The target was DcsG, a cycloserine biosynthesis protein from Streptomyces lavendulae, represented here by its ATP-grasp domain. Its site combined a largely hydrophobic helix face, running from A192 to L203, with loops bearing Y49, P121, L123, E180 and T186.

Target sequence: LADLAAHGVPVIPTTVVAPGSDALAAVRDFLAARPEAREFVVKPTDGCYSKDVQRYQRSLAEPASRHVARLLANGSHVILQPYVESVDRHGETDLTFFDGVYSHAIHKGAMLMPDGTVHVPTLDFRQARDADEDQRAVAAAALAASVAHLGLDLPLVCGRVDLVRGADGSPMVLEMELCEPSLNLTFSEDGALRFAQALAERLK

The starting design was a 64-residue minibinder with two helices joined by a loop.

Starting sequence: SPGVRLVKRKKRFIQDELREVEELAEEYPENERLQKYAEDFRKVVPALVKMIDEILEDYDRRNQ

Folding the sequences together gives this model.
Amino acid sequence: LADLAAHGVPVIPTTVVAPGSDALAAVRDFLAARPEAREFVVKPTDGCYSKDVQRYQRSLAEPASRHVARLLANGSHVILQPYVESVDRHGETDLTFFDGVYSHAIHKGAMLMPDGTVHVPTLDFRQARDADEDQRAVAAAALAASVAHLGLDLPLVCGRVDLVRGADGSPMVLEMELCEPSLNLTFSEDGALRFAQALAERLK
Amino acid sequence: SPGVRLVKRKKRFIQDELREVEELAEEYPENERLQKYAEDFRKVVPALVKMIDEILEDYDRRNQ
């Protein structure tokens, strides 16, 4: 995501903590760099269905560090991000692309509770949604920047870009899944067909 | 073929995702939305796998 900011793509500030790092120092450094963030999120890079994701008040750096340490001990890289309060009103929009072409999107409601509880990962908060034009533009720019950064000759066969809206309502990249994203195929009438077609193009 | 390896990897990933969804549905049998999602996924994934297998078979025939 840091490389995306260098390409002018609006992104949520993100710190990735590698296994072997000092968890408490990483959380403290993250919070010191972002004095305006009242809340922050700890999540594994390889999680799905909101598993092991937790929202913390800024004052809870020590409990958060223990969560970070647990994930690192399991071999996961850990993501730290400020919690974007607009998610409580607008949720997030996850856009799926095949071969660089927008296919479909879903809406996810807020799944992280202010009191630090974590909802069981469920699909009750997911809905099919067509993405707005500004969302599609930001997501497409993020994918193009990623392809350019990685030096690839072809668009990725599949990718998912997860967006939130910032305080001014503009789309910002929360997360990207470039290898094996959940594709949310059941929320699109033709998504599975478009995926198969993208795979077929790779074999021509 | 790098293309064939990519396609086979994506096929395996989709099958693994179905298995994970079915395990989640078993964990929460009372959650009706999750059961419906798993039911839909059990229809989508086999159909997609069939399309992928046909694509792979066509490739093999073209490249003999």

All structures and binding effects came from computation, not measurement. Each trial applied several replacements to the template, meaning the best design so far. Throughout, Y49 and residues numbered above 100 belong to the target, and all others to the binder.

In trial 1, with K to H at position 10, F to H at position 13 and V to T at position 44, predicted recognition of the target about equalled the template's. H10 traded a hydrogen bond to the C179 backbone for contact with V157, H13 bonded to the E180 backbone, and R9 formed a salt bridge with E180. T44 only grazed L185 and T186, perhaps offsetting these gains. The template stayed.

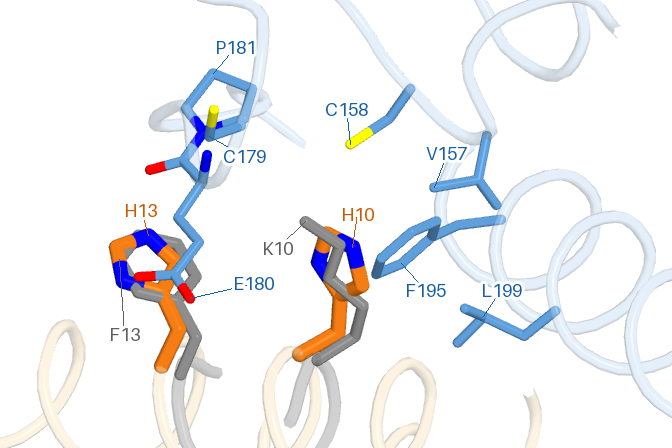
K to H at position 10 and F to H at position 13 near target V157, C179 and E180, with old side chains gray, new ones orange and target residues blue. The close-ups each come from a single predicted structure, whose polar contacts are dashed; the text counts only contacts that most of the models share.

Trial 2 combined K to H at position 10, F to H at position 13 and R to Y at position 33, and was predicted to be slightly affinity-enhancing. The histidines sat much as in trial 1, with an added bond from H13 to the P121-distant backbone at P181. Early in the second helix, R33 had touched only D124, whereas tyrosine spread over P121, T122, L123, F125 and R126, plausibly offering that stretch a broader packing surface. This became the template.

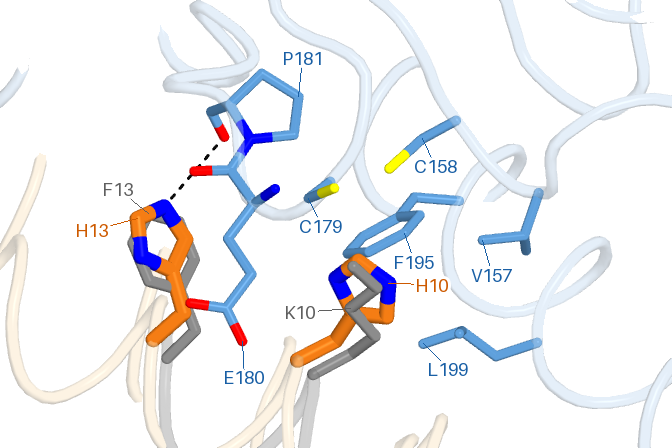
K to H at position 10 and F to H at position 13, near target V157, E180 and P181.

After V to F at position 7, N to I at position 31 and D to Q at position 40 in trial 3, the complex was expected to form far less readily. No reliable pose emerged, and the variant was dropped. Phenylalanine may have crowded the space V7 filled against L199 and L203, while isoleucine could not offer the P121 backbone a side-chain hydrogen bond as asparagine could.

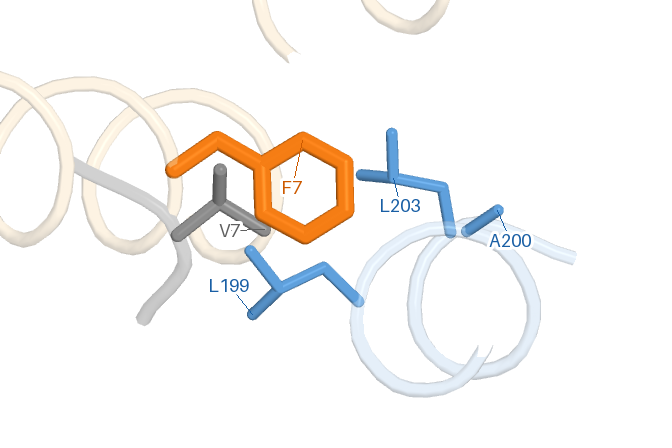
V to F at position 7, near target L199 and L203.

With E to D at position 23 and E to Q at position 32 in trial 4, modelled association seemed to hold. Position 23 made no lasting target contact in either form, and Q32 loosened the contact E32 had made with L123. These conservative replacements were not kept.

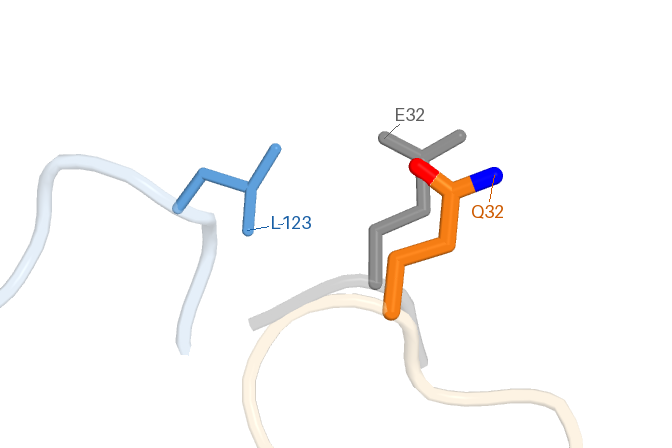
E to Q at position 32, beside target L123.

Following L to M at position 24, I to M at position 55 and N to H at position 63 in trial 5, predicted affinity held. M24 stayed on Y49 and H63 stayed off the target. The flexible M55 reached beyond A196 and A200 to L199 and L203, but contacts elsewhere were lost, including I14 with F195. The template was unchanged.

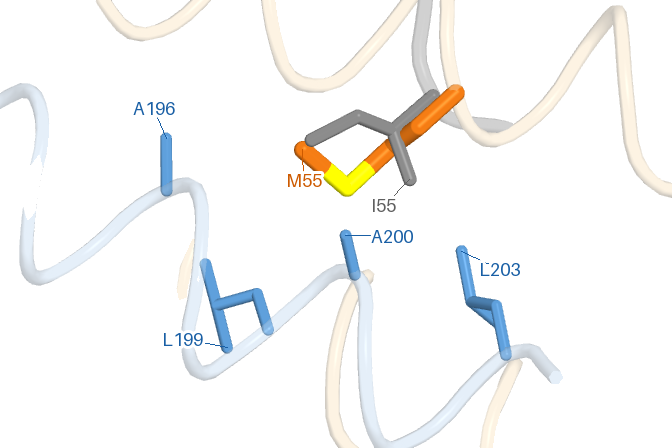
I to M at position 55, near target A196, L199, A200 and L203.

In trial 6, E to I at position 32, Y to F at position 37 and L to W at position 48 appeared highly detrimental to predicted binding. The binder could not be placed with confidence and was discarded. Possible causes were the loss of the hydrogen bond from Y37 to R126, and the bulk of tryptophan where L48 had rested against F195.

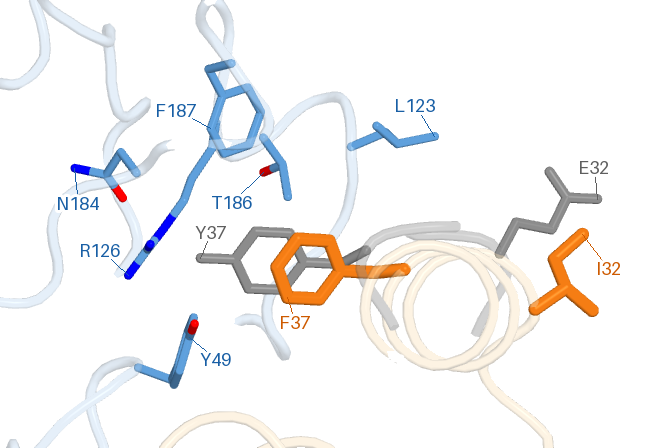
Y to F at position 37 and E to I at position 32, near target Y49, L123 and R126.

In the trial 7 variant, carrying E to D at position 23, L to M at position 24 and Y to F at position 33, computed recognition roughly matched the template's. M24 added contact with P121, while F33 exchanged the tyrosine's broad footprint for D124 alone. That footprint was apparently dispensable in this combination. Nothing was carried forward.

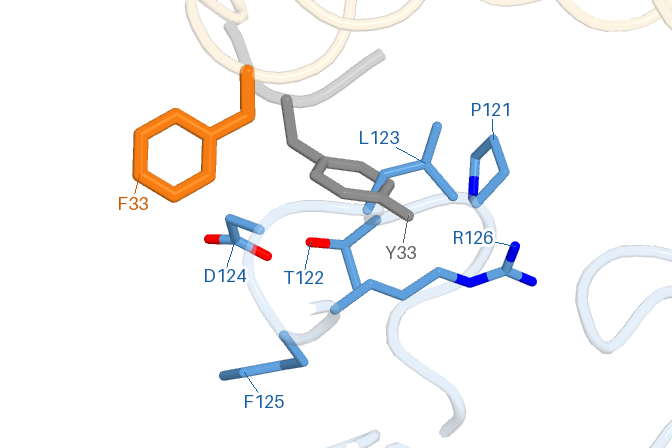
Y to F at position 33, beside target P121 through R126.

Trial 8 made I to V at position 14, L to M at position 24 and E to Q at position 32, a set predicted to be slightly affinity-enhancing. The shorter V14 drew back from F195, M24 remained on Y49, and Q32 let go of L123. The contacts did not explain the gain. All three entered the template.

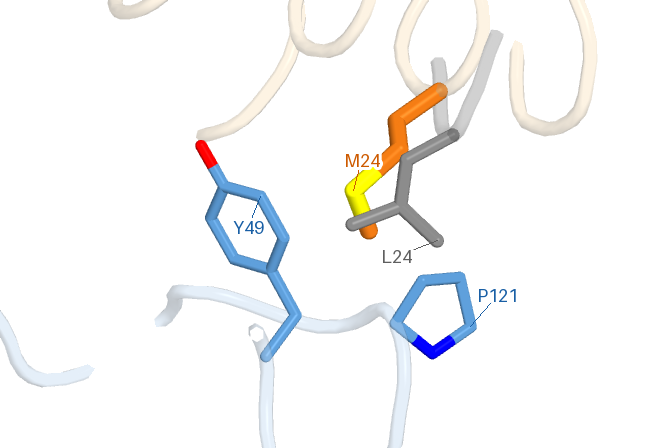
L to M at position 24, near target Y49 and P121.

When trial 9 introduced V to H at position 7, M to Y at position 51 and I to V at position 55, the complex was predicted to form much less readily. It had no dependable pose and was set aside. All three original residues had lain on the target's hydrophobic helix, where a polar histidine or a rigid tyrosine might have fitted poorly.

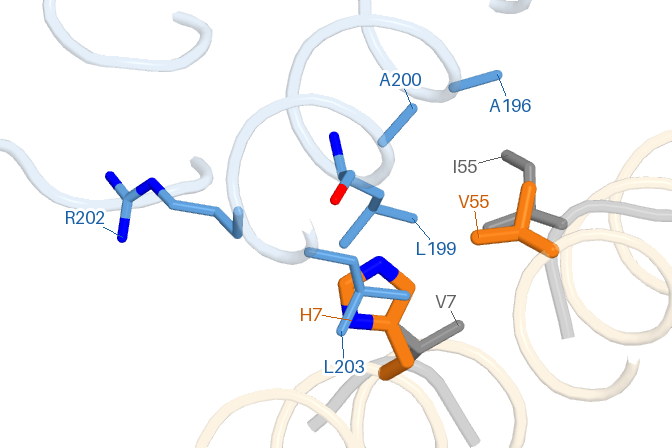
V to H at position 7 and I to V at position 55, near target A196, L199 and L203.

With E to L at position 20, V to T at position 44 and I to Y at position 55 in trial 10, computed association seemed unchanged. L20 settled against Y49, T44 kept contact with T186, and Y55 covered A196 and A200 as isoleucine had. Position 55 evidently had room for a ring. The template stood.

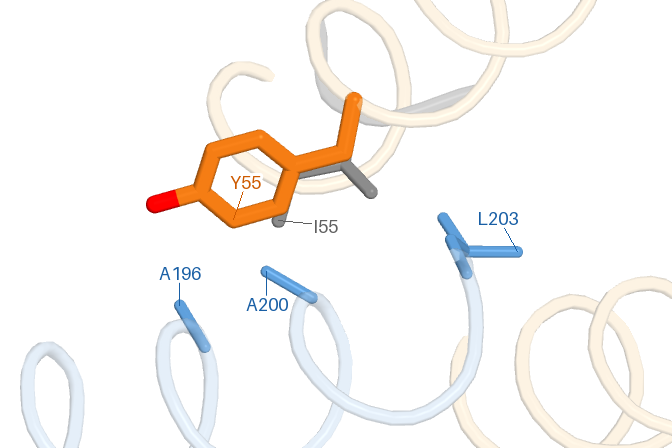
I to Y at position 55, near target A196 and A200.

As a result of L to Y at position 34 and F to L at position 41 in trial 11, predicted affinity increased. L34 had made no steady contact, but the longer tyrosine reached P121, and aromatic rings often pack well against proline. L41 still met T186, and its smaller size may have eased the seating of the second helix, whose K36 now touched L123. Both were kept.

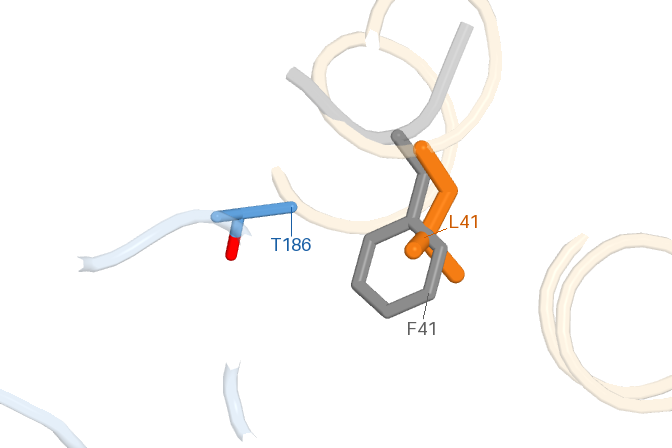
F to L at position 41, beside target T186.

In trial 12, V to A at position 21, K to A at position 50 and I to H at position 55 appeared slightly beneficial to modelled binding. A21 withdrew from Y49, position 50 stayed off the interface, and H55 kept A200 but left A196. The gain may have been indirect, since E17 recovered a hydrogen bond to S182 and L56 met L203. This became the template.

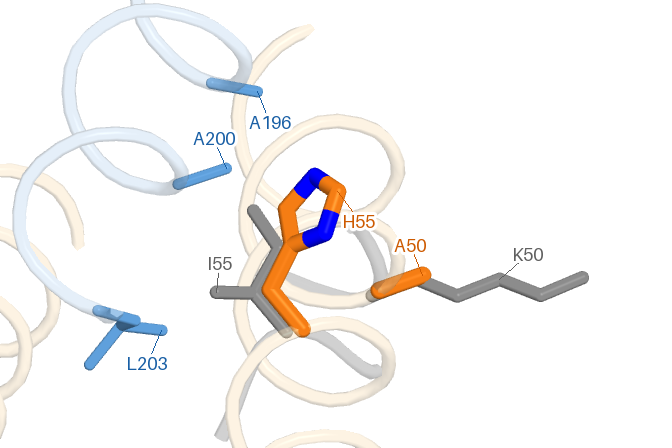
I to H at position 55 and K to A at position 50, with target A196, A200 and L203.

For trial 13, with R to Q at position 19 and V to T at position 44, predicted recognition was about level with the template's. Position 19 lay outside the interface, and threonine, similar in shape to valine, preserved the contact with T186. Neither was adopted.

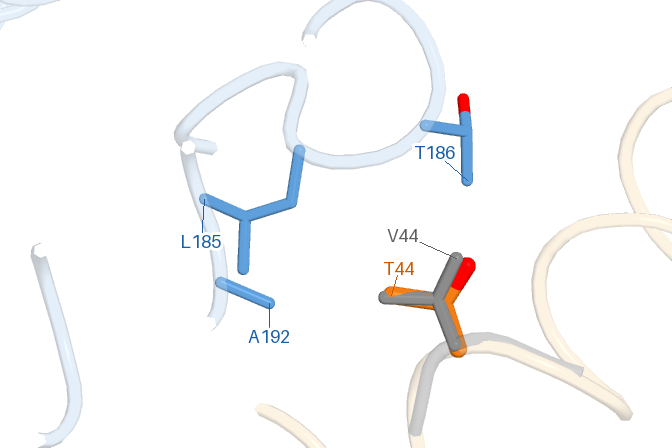
V to T at position 44, near target L185 and T186.

Trial 14 brought E to A at position 26, L to F at position 41 and K to A at position 43, and the prediction classed it as affinity-reducing. Positions 26 and 43 had no steady target contact, and F41 touched T186 as leucine had, so the contacts left the loss unexplained. The template was retained.

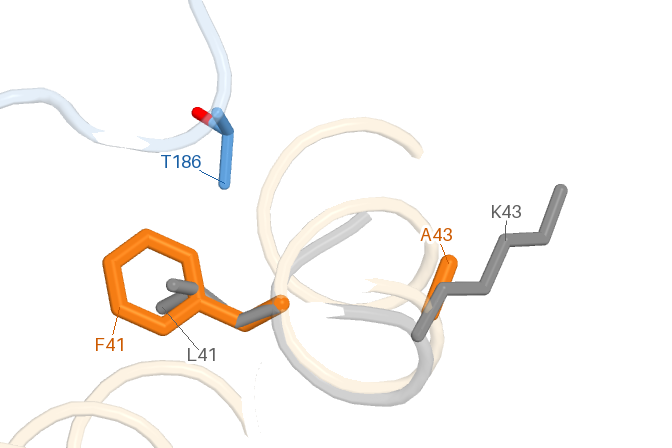
L to F at position 41 and K to A at position 43, with target T186.

Once the binder underwent R to H at position 9, E to N at position 20 and H to F at position 55 in trial 15, its complex was expected to form less readily. N20 still only brushed Y49, and F55 added A196. However, E180 lost both its salt bridge with position 9 and its backbone bond with H13, a plausible cost. The variant was dropped.

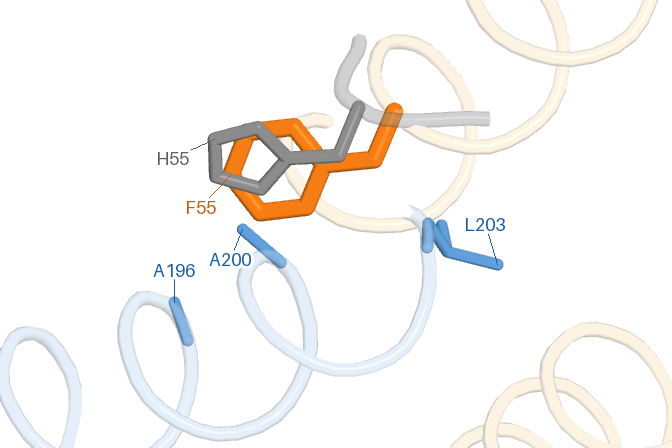
H to F at position 55, near target A196 and A200.

With R to K at position 9, E to G at position 20 and A to L at position 21 in trial 16, modelled association seemed to deteriorate sharply. L21 reached Y49, but K9, although positive, did not keep the salt bridge with E180, and Y34 left P121. Glycine may also have destabilized the first helix. None was retained.

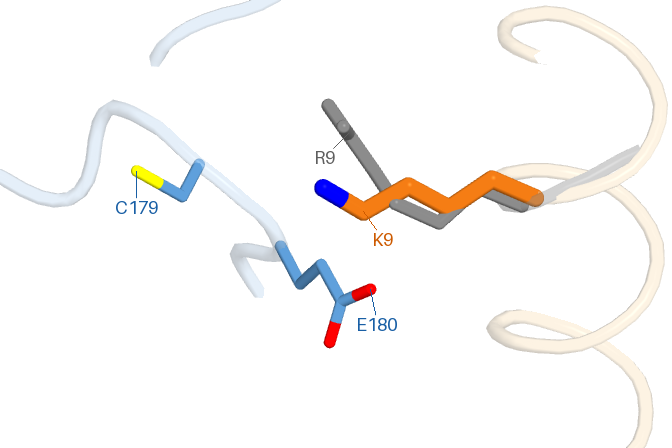
R to K at position 9, near target C179 and E180.

As a result of Y to L at position 34, L to F at position 41 and H to L at position 55 in trial 17, predicted affinity decreased. L34 kept Y49 but lost P121, as did N31, while positions 41 and 55 kept their partners. Undoing the pair from trial 11 was a likely cause. The template stayed.

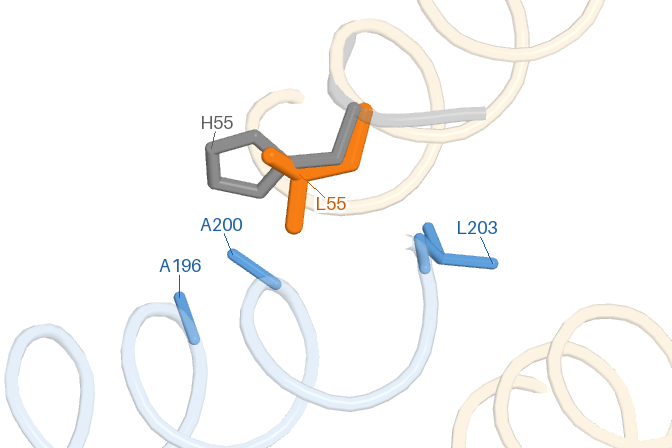
H to L at position 55, near target A200 and L203.

In trial 18, V to T at position 14, E to A at position 26 and Y to H at position 34 appeared inconsequential for predicted binding. T14 skimmed F195 as valine had, and A26 remained off the target. H34 gave up most of the packing on Y49 and P121, suggesting that tyrosine was not essential there. The template was kept.

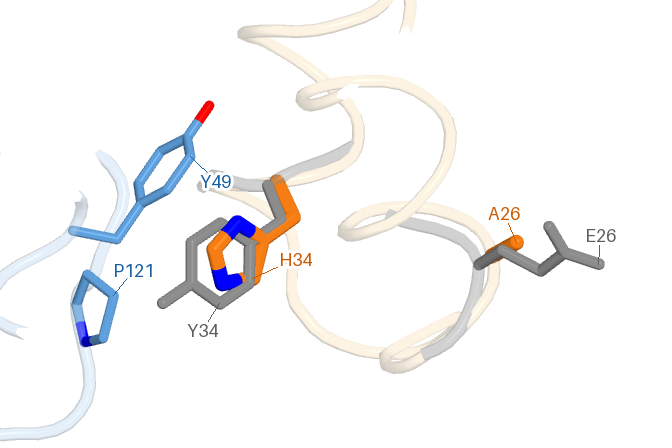
Y to H at position 34 and E to A at position 26, with target Y49 and P121.

In the trial 19 variant, with N to Y at position 31, Q to E at position 32 and Y to H at position 33, predicted recognition was slightly poorer. Y31 lay against V120, P121 and T122, and H33 took over the bond to the P121 backbone. However, position 33 lost a hydrogen bond to R126 and E32 left L123, which may have outweighed the new packing. The set was not adopted.

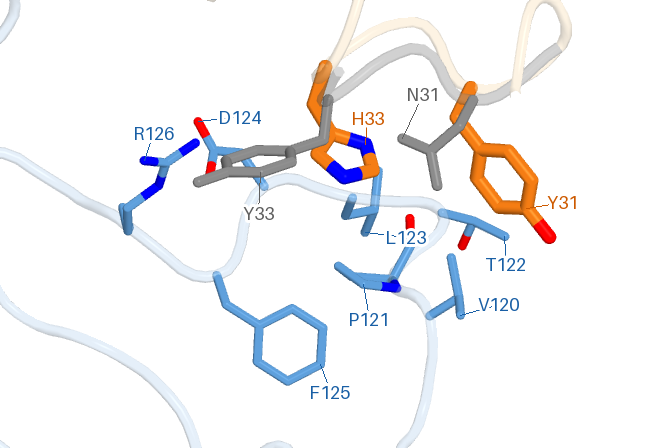
Y to H at position 33 and N to Y at position 31, beside target V120 through R126.

The best design was that of trial 12. Its predicted binding was far better than that of the starting design, although its modelled interface was only moderately confident.

Final sequence: SPGVRLVKRHKRHVQDELREAEEMAEEYPENQYYQKYAEDLRKVVPALVAMIDEHLEDYDRRNQ

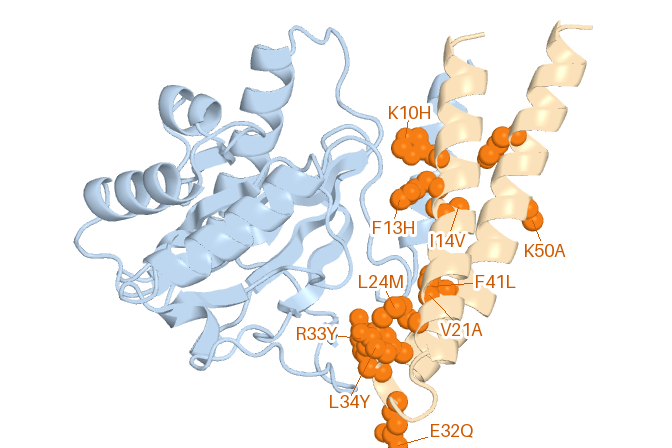
The final complex, with the target pale blue, the binder pale orange and side chains that differ from the start as orange spheres.

Because replacements always came in groups, preferences at single positions remained inferences. Against the target's hydrophobic helix, the predictions favored aliphatic side chains at V7, L48, M51, I52 and L56, flanked by H10 and Y59. Position 55 accepted varied side chains, with histidine in the best design. The target loop from E180 to S182 was matched by polar partners: R9 for a salt bridge, and H13 and E17 for hydrogen bonds. Around P121, the favored design used N31, Y33 and Y34, although each tyrosine could be exchanged in one combination without evident loss. Beside T186, designs with leucine at position 41 consistently outranked their counterparts with phenylalanine, and position 44 accepted valine or threonine.

The predictions disfavored combinations that put rings at positions 7, 48 or 51, replaced R9, or placed glycine within the first helix. Overall, they favored modestly sized nonpolar side chains on the target's helix, together with well-placed polar partners for its loops.